Client: My target is dTDP-4-dehydrorhamnose 3,5-epimerase from Shewanella, and I have a 63-residue minibinder for it.

Target sequence: MKWINTQLKDVMIFSPRKFIDERGFFMETLRQNTFSDAFTQNNLDVPQLVQENQSRSINNVLRGLHFQQHFPQGKLIRVARGSIFDVAVDIRQGSTTYGQWIGQEISDENGYQMWIPAGFAHGFYVLSDIADVIYKCSQYYRPDDDQTIAWNDPVLNIQWPLKQHLAPLVSDKDNPMLNPKVISFGLKQ

Starting binder: MSSKLWYGVRLKSDDPDKYLILLYVIDIETGEERFYAEIYRADNHELLSYKEITKEEFEKLKK

Here is the predicted structure of the unmutated complex.
Amino acid sequence: MKWINTQLKDVMIFSPRKFIDERGFFMETLRQNTFSDAFTQNNLDVPQLVQENQSRSINNVLRGLHFQQHFPQGKLIRVARGSIFDVAVDIRQGSTTYGQWIGQEISDENGYQMWIPAGFAHGFYVLSDIADVIYKCSQYYRPDDDQTIAWNDPVLNIQWPLKQHLAPLVSDKDNPMLNPKVISFGLKQ
Amino acid sequence: MSSKLWYGVRLKSDDPDKYLILLYVIDIETGEERFYAEIYRADNHELLSYKEITKEEFEKLKK
């Protein structure tokens, strides 16, 4: 498994080793010692992964941008089937990279995983017919603490690879046109 | 599948009617890098200018 640092401090891409033949492939998706080494080599504390989730989304679905306000989550994102454009946005108060973002295609074919630290907002856009997204969290999901930033916020200006002239499929919760609780980036209370 | 990692940042502009977006793209398999600058109209977010720039220009603009 290979570590790739990004322009955002603490956001990392994992590239697993795949063993491929005519029948398919085998790959390790998590090995505790190599996972821990990736953090300590970057002078970071090793997160404890306490919850794992799975979702299935159809083509053109966009989810996010999500974060927990008082109980922030680190997330390790992978795709078991299909492909997504996966996005992390730095929302850490006082960060020198506040409001900056990283995007990466993650798929069953490339096997990449994205580490998104606590203090980041997360979203993804489905590129394939279906996407099975599996992610591990360093903090339990707390629905009363879950917040949404507008996926299409012009201050963030995330370059989603949307289909030409087609709006993405967004839940009511994530839709800034339908949910007044969706946050505009840069607003303070 | 794409091996390109995208990084985006909005910069403050001296002109309050516009804002500048910097984009960095790296192919994480080959190491090839590309840099872009975009200028948007602040009131309606219309793209006014799009240009591939050098690494040196990108670093100067990013401060």
């Amino acid at each position: 498994m290979k570590w790739i640092n990004t322009q955002l401090k603490d956001v990392m891409i994992f590239s697993p080793r795949k063993f491929i033949d005519e029948r398919g492939f085998f790959m390790e998706t998590l090995r505790q010692n190599t996972f821990s080494d990736a953090f300590t080599q970057n002078n970071l504390d090793v997160p404890q992964l306490v919850q794992e989730n799975q979702s299935r989304s159809i083509n053109n679905v966009l989810r996010g941008l999500h974060f927990q306000q008082h109980f922030p989550q680190g997330k390790l994102i992978r795709v078991a089937r299909g492909s997504i454009f996966d996005v992390a946005v730095d929302i850490r108060q006082g960060s020198t990279t506040y409001g900056q973002w990283i995007g990466q295609e993650i798929s069953d074919e490339n096997g990449y995983q994205m580490w998104i630290p606590a203090g980041f907002a997360h979203g993804f856009y489905v590129l394939s017919d279906i996407a099975d997204v599996i992610y591990k969290c360093s903090q339990y999901y707390r629905p009363d603490d879950d917040q949404t930033i507008a996926w299409n916020d012009p201050v963030l200006n995330i370059q989603w690879p949307l289909k030409q002239h087609l709006a993405p499929l967004v839940s009511d919760k994530d839709n800034p046109m339908l949910n007044p609780k969706v946050i505009s980036f840069g607003l303070k209370q | 599948m794409s091996s390109k990692l995208w990084y985006g940042v909005r910069l403050k502009s001296d002109d309050p009617d516009k804002y500048l977006i910097l984009l960095y793209v790296i192919d994480i398999e080959t190491g090839e890098e590309r840099f872009y600058a975009e200028i948007y109209r602040a009131d309606n977010h219309e793209l006014l200018s799009y240009k591939e720039i050098t690494k040196e220009e990108f670093e100067k603009l990013k401060k």

What is the site like?

Consultant: It centres on the target strand from Gln100 to Glu105. The binder's first strand pairs with it through backbone hydrogen bonds, from binder Trp6 to target Gly103 and binder Gly8 to target Trp101. Other binder side chains reach the target loops around Gln7, Tyr112 and Asn157. All structures and outcomes here are computed predictions, not measurements.

Client: What happens with Y7A, E38Y and Y40F in the binder?

Consultant: This variant falls far below the starting design, our reference, in silico. Binder Tyr7 lies against target Gln7, Leu8, Gln100 and Ile102 and hydrogen-bonds to Gln100; alanine keeps only Gln7 and Ile102. Binder Tyr38 finds no lasting contact, while Phe40 still meets target Asn157. The missing ring is a plausible cause, though three substitutions arrive together.

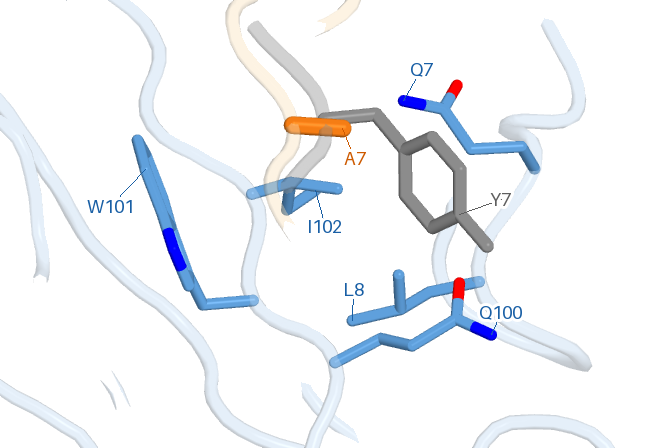
Y7A beside target Gln7, Leu8, Gln100 and Ile102, with the old side chain gray, the new one orange and target residues blue. These views use one predicted model apiece and draw its polar contacts as dashes; some don't hold up in repeat predictions, and the text doesn't count them.

Client: And G8D alone?

Consultant: It underperforms heavily in silico. Binder Gly8 pairs with the backbone of target Trp101, and with aspartate the binder cannot be placed reliably. A charged side chain probably fits poorly where the strands meet so closely.

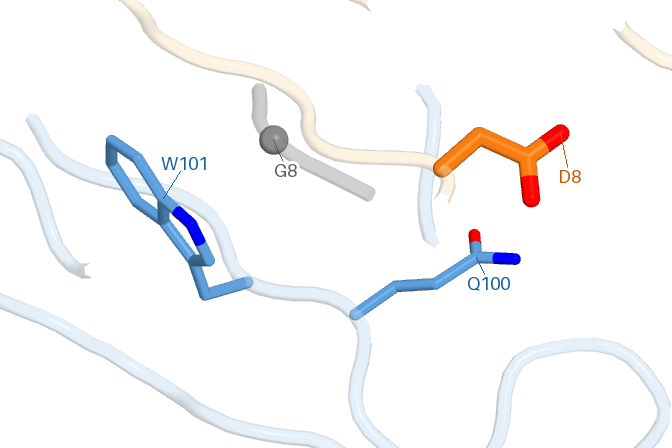
G8D laid onto the earlier design's pose, near target Gln100 and Trp101.

Client: How about Y7F, L23Q and H45F?

Consultant: They underperform by a wide margin in silico. In the reference, these positions touch target Gln100, Gln159 and Pro154, respectively. The variant has no dependable predicted arrangement, so contacts cannot show which substitution matters.

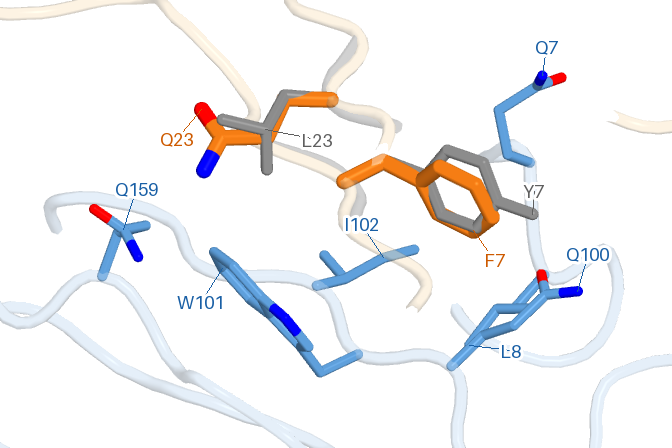
Y7F and L23Q with target Gln7, Gln100, Trp101 and Gln159.

Client: What does G8M do?

Consultant: It also underperforms severely in silico, leaving the binder's placement uncertain. Methionine is uncharged, so a lack of room beside target Trp101 would explain both Gly8 substitutions better than charge does.

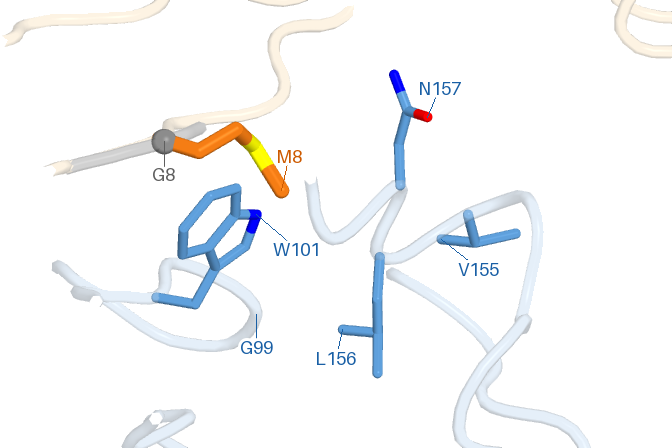
G8M with target Gly99, Trp101, Val155 and Asn157.

Client: And Y7F by itself?

Consultant: It underperforms in silico. Phenylalanine keeps the ring's packing partners but lacks the hydroxyl for bonding to target Gln100, which suggests that bond is useful. Elsewhere, binder Leu5 loses target Ile13, and binder Ser2 gains a backbone hydrogen bond to target Asn110.

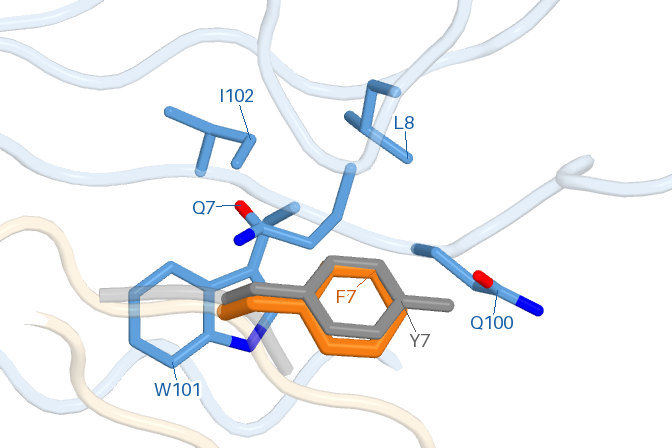
Y7F among target Gln7, Leu8, Gln100 and Ile102.

Client: What about Y7T, L23K and E38V?

Consultant: In silico, this variant greatly underperforms, and no trustworthy complex emerges. Threonine is probably too short to replace the tyrosine, and lysine puts a charge where leucine meets target Gln159, but their effects cannot be separated.

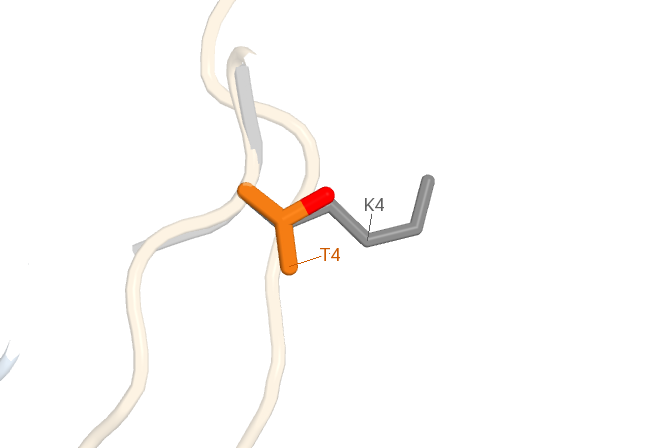
K4T, the substitution considered next, with no target residue close enough to be drawn.

Client: How does K4T fare against that same reference?

Consultant: It performs about equally in silico, so Lys4 stays. This first-strand lysine only grazes target Gly103, Gln104 and Glu105. Threonine makes a backbone hydrogen bond to Gln104, while binder Leu5 loses its packing there and binder Trp6 gains target Gln159. The side chain at position 4 seems to matter little, whereas the variant with Y7T alters a central contact.

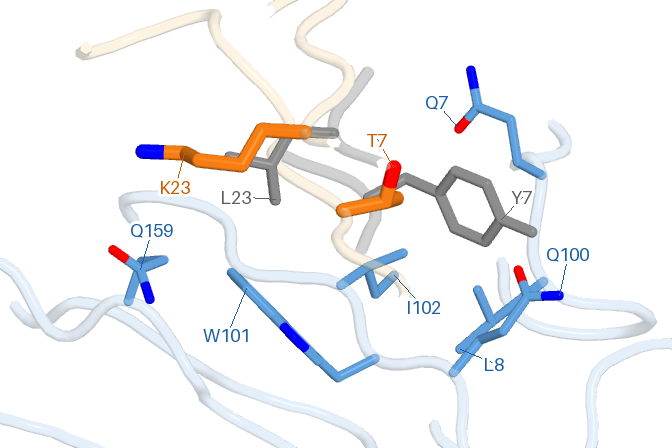
Y7T and L23K, for comparison, with target Gln7, Gln100, Ile102 and Gln159.

Client: What comes of M1Y, W6L and Y40F?

Consultant: The combination underperforms in silico. Binder Leu6 keeps the backbone bond to target Gly103 and still meets Phe85 and Trp101, but no longer packs against Gly103. Binder Phe40 only brushes target Asn157, while binder Tyr1 adds target Asn110. A flat ring at position 6 may cover the glycine better than a branched chain, though W6L is not isolated.

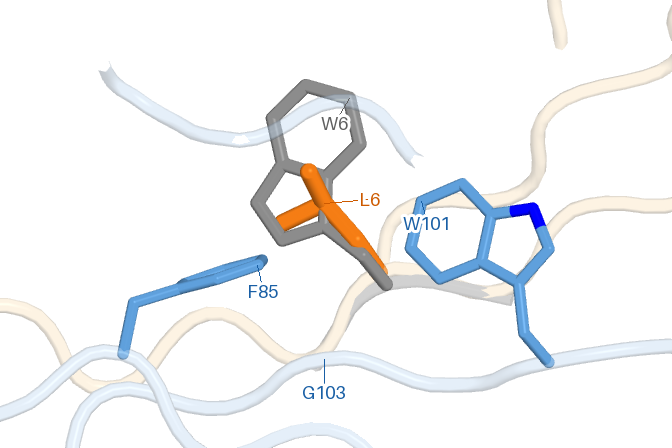
W6L against target Phe85, Trp101 and Gly103.

Client: And S3D, L23Y and Y24I?

Consultant: They underperform sharply in silico. On the binder's second strand, Tyr23 retains target Gln159, but Ile24 gives up the contact with target Gln7. Binder Asp3 barely reaches target Tyr112, which loses its hydrogen bond from binder Glu29. Either loss could contribute.

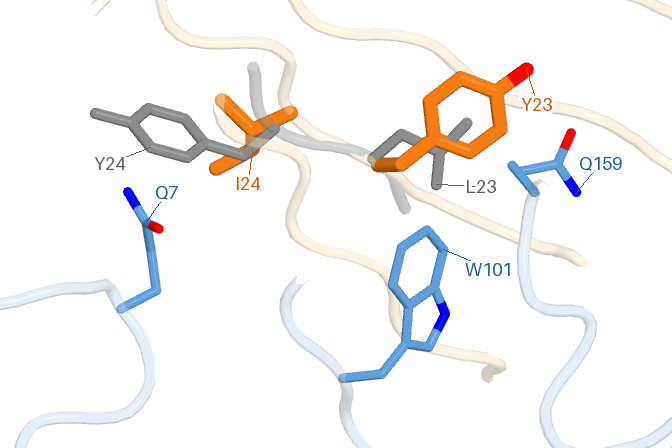
L23Y and Y24I with target Gln7, Trp101 and Gln159.

Client: What about E38L?

Consultant: It outperforms the start in silico and becomes the reference. On the binder's third strand, Glu38 skims target Asn157 and Gln159; leucine skims only Gln159. Binder Ser2 gains a backbone bond to target Asn110, but that also appears with Y7F, so the contacts do not explain the gain. Removing a charge at the rim, or leucine's greater tendency to form strands, might help.

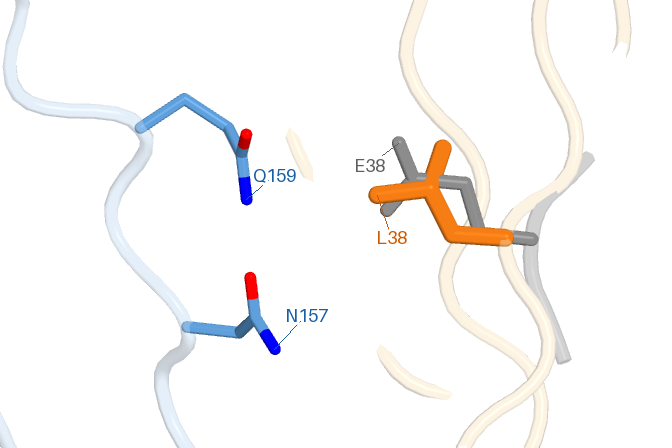
E38L near target Asn157 and Gln159.

Client: On that reference, what do G8M, I28Y and Y50S do?

Consultant: The variant drastically underperforms in silico, with no reliable docking. In the reference, binder Ile28 rests on target Ile4 and Tyr112, while binder Tyr50 has no consistent partner. Given its earlier result alone, G8M may be enough to explain this.

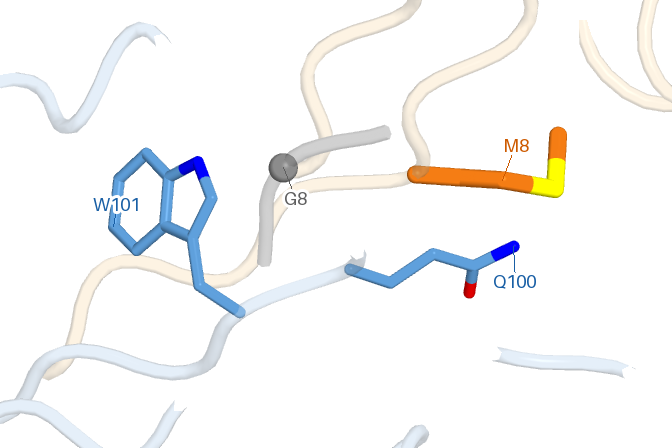
G8M superimposed on the earlier design's pose, beside target Gln100 and Trp101.

Client: And Y7A on its own?

Consultant: It underperforms the reference in silico. Alanine touches only target Gln7, losing Leu8, Ile102 and Gln100 along with the hydrogen bond. Binder Trp6 also stops packing against target Gly103, and binder Leu23 against target Trp101, so the tyrosine may help seat its neighbours.

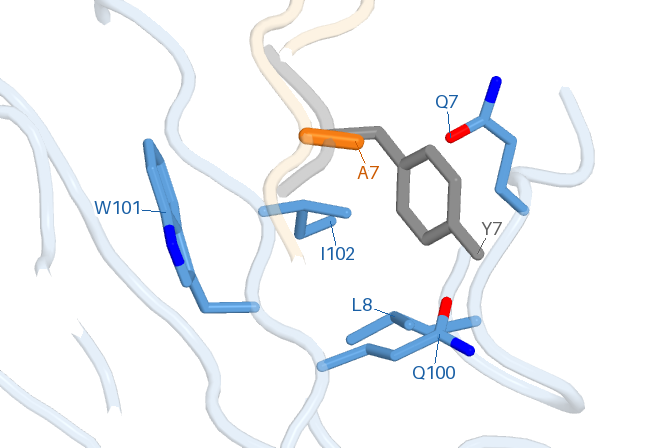
Y7A with target Gln7, Leu8, Gln100 and Ile102.

Client: How do L5N, R10I and Y19L fare?

Consultant: They underperform by a long way in silico. Binder Leu5 nestles among target Thr6, Ile13, Ile102 and Gln104; asparagine keeps Ile102 and hydrogen-bonds to Gln104 but loses the others. Binder Ile10 still meets target Val155, and Leu19 drops the tyrosine's faint contacts. A polar amide probably suits the target's isoleucines poorly, though the other substitutions may contribute.

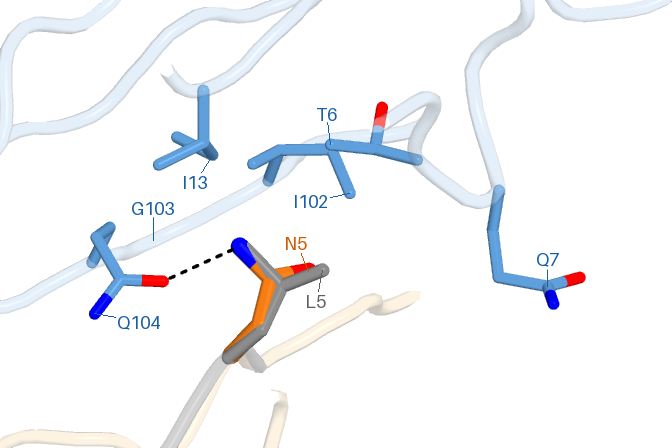
L5N among target Thr6, Ile13, Ile102 and Gln104.

Client: What about K4Q, W6F and Y24Q?

Consultant: Together they outperform the reference in silico, and all three carry forward with E38L. Binder Gln4 keeps the backbone bond to target Gln104 that lysine makes in the E38L design. Binder Phe6 preserves tryptophan's contacts with target Phe85, Trp101 and Gly103, so a smaller ring appears sufficient. Binder Gln24 stays against target Gln7 and adds a hydrogen bond to it, as amides readily do. That bond is a plausible reason, but no substitution can be credited individually.

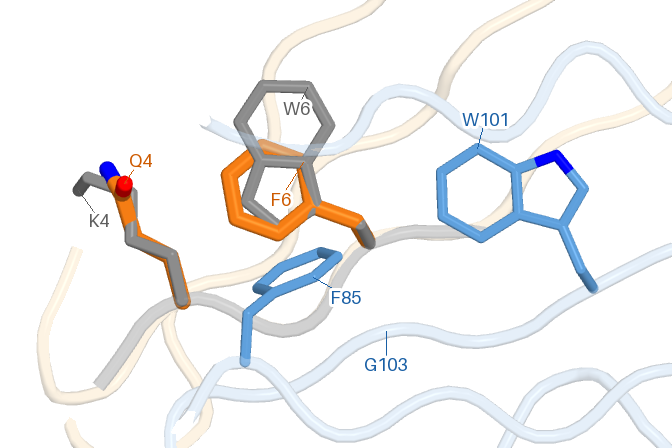
W6F and K4Q with target Phe85, Trp101 and Gly103.

Client: And S2Y, G8V and E29F?

Consultant: This set underperforms badly in silico, and its placement is unresolved. In the reference, binder Ser2 makes backbone bonds to target Gln104 and Asn110, and binder Glu29 bonds to target Tyr112, which a phenylalanine side chain cannot do. Valine also fits the suspected crowding at position 8.

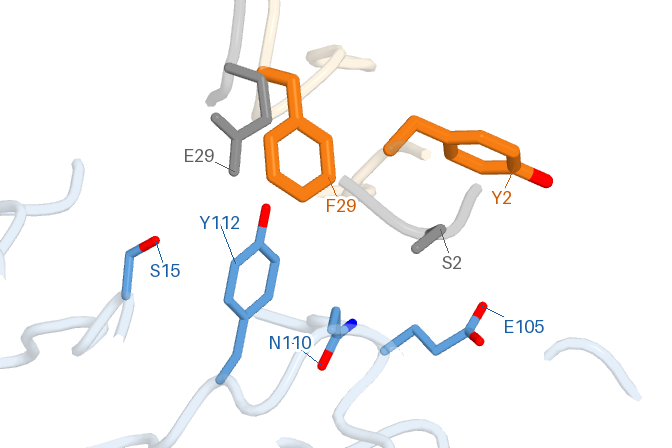
S2Y and E29F laid onto the earlier design's pose, with target Ser15, Glu105, Asn110 and Tyr112.

Client: What happens with S3H, Q4K and I39L?

Consultant: The variant is roughly level with the reference in silico and is not kept. Binder His3 turns a glancing loop contact with target Tyr112 into a hydrogen bond, Lys4 keeps the backbone bond to target Gln104, and position 39 still has no stable partner. An added hydrogen bond does not guarantee better predicted binding.

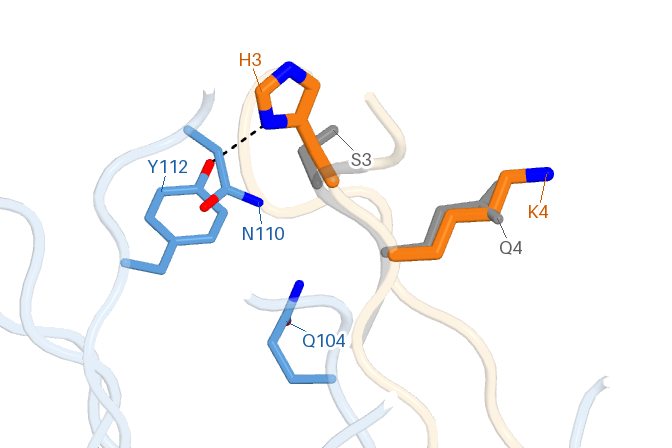
Q4K and S3H near target Gln104, Asn110 and Tyr112.

Client: And R10N?

Consultant: It makes little difference in silico, so Arg10 stays. Both side chains lie against target Val155, and asparagine adds a hydrogen bond to its backbone. That bond may simply replace one with water.

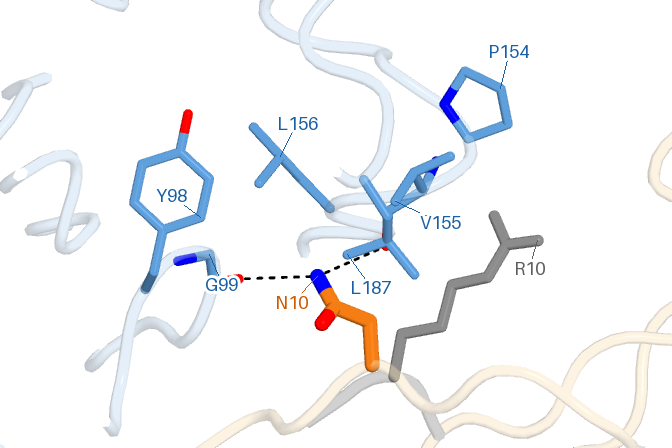
R10N with target Pro154, Val155, Leu156 and Leu187.

Client: What about Q4T, L5S and V9T?

Consultant: They underperform in silico. Binder Thr4 and Thr9 keep their contacts with target Gln104 and Gln100, respectively, while Ser5 trades leucine's packing for a hydrogen bond to target Gln104. Binder Tyr7 shifts from target Gln100 toward Thr6 and the Gln7 backbone, and binder Phe6 stops packing against target Gly103. Losing leucine's bulk may unsettle the strand, though L5S is not isolated.

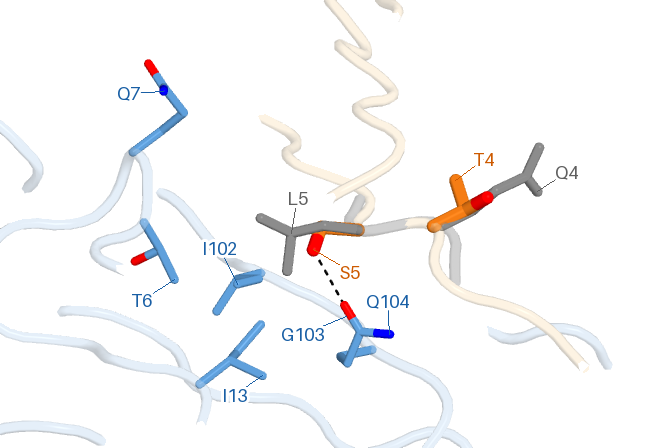
L5S and Q4T with target Thr6, Ile13, Ile102 and Gln104.

Client: Which design is best overall?

Consultant: The one carrying K4Q, W6F, Y24Q and E38L. It outperforms the start in silico, and its interface is predicted with confidence.

Final binder: MSSQLFYGVRLKSDDPDKYLILLQVIDIETGEERFYALIYRADNHELLSYKEITKEEFEKLKK

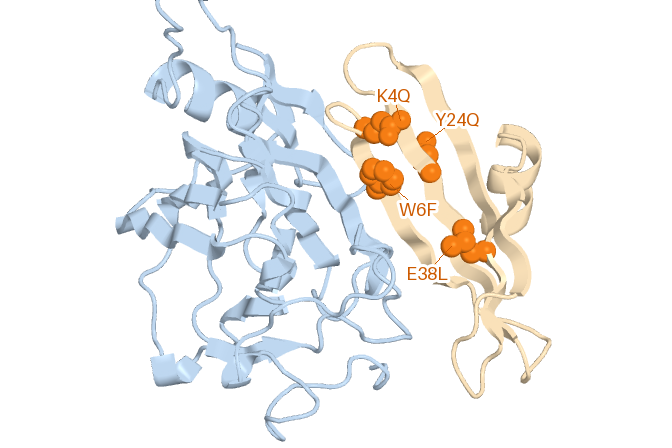
The whole final complex, with the target pale blue, the binder pale orange and side chains that differ from the start as orange spheres.

Client: So what does this target want from a binder?

Consultant: The predictions favor a strand that pairs with the backbone of target Trp101 and Gly103, with binder positions 5 to 8 carrying the interface. The clearest preferences are glycine at 8, where space seems tight, and tyrosine at 7, whose ring meets target Leu8 and Ile102 while its hydroxyl reaches Gln100.

Combined substitutions suggest, less firmly, leucine at 5 against target Ile13 and Ile102, an aromatic ring at 6 over target Phe85 and Gly103, and a side chain at 24 that engages target Gln7, such as glutamine. At the rim, leucine is favored over glutamate at 38, while positions 4 and 10 tolerate the polar alternatives tried.

The predictions argue against replacing binder Gly8, trimming Tyr7, or exchanging Leu5's nonpolar packing for a hydrogen bond.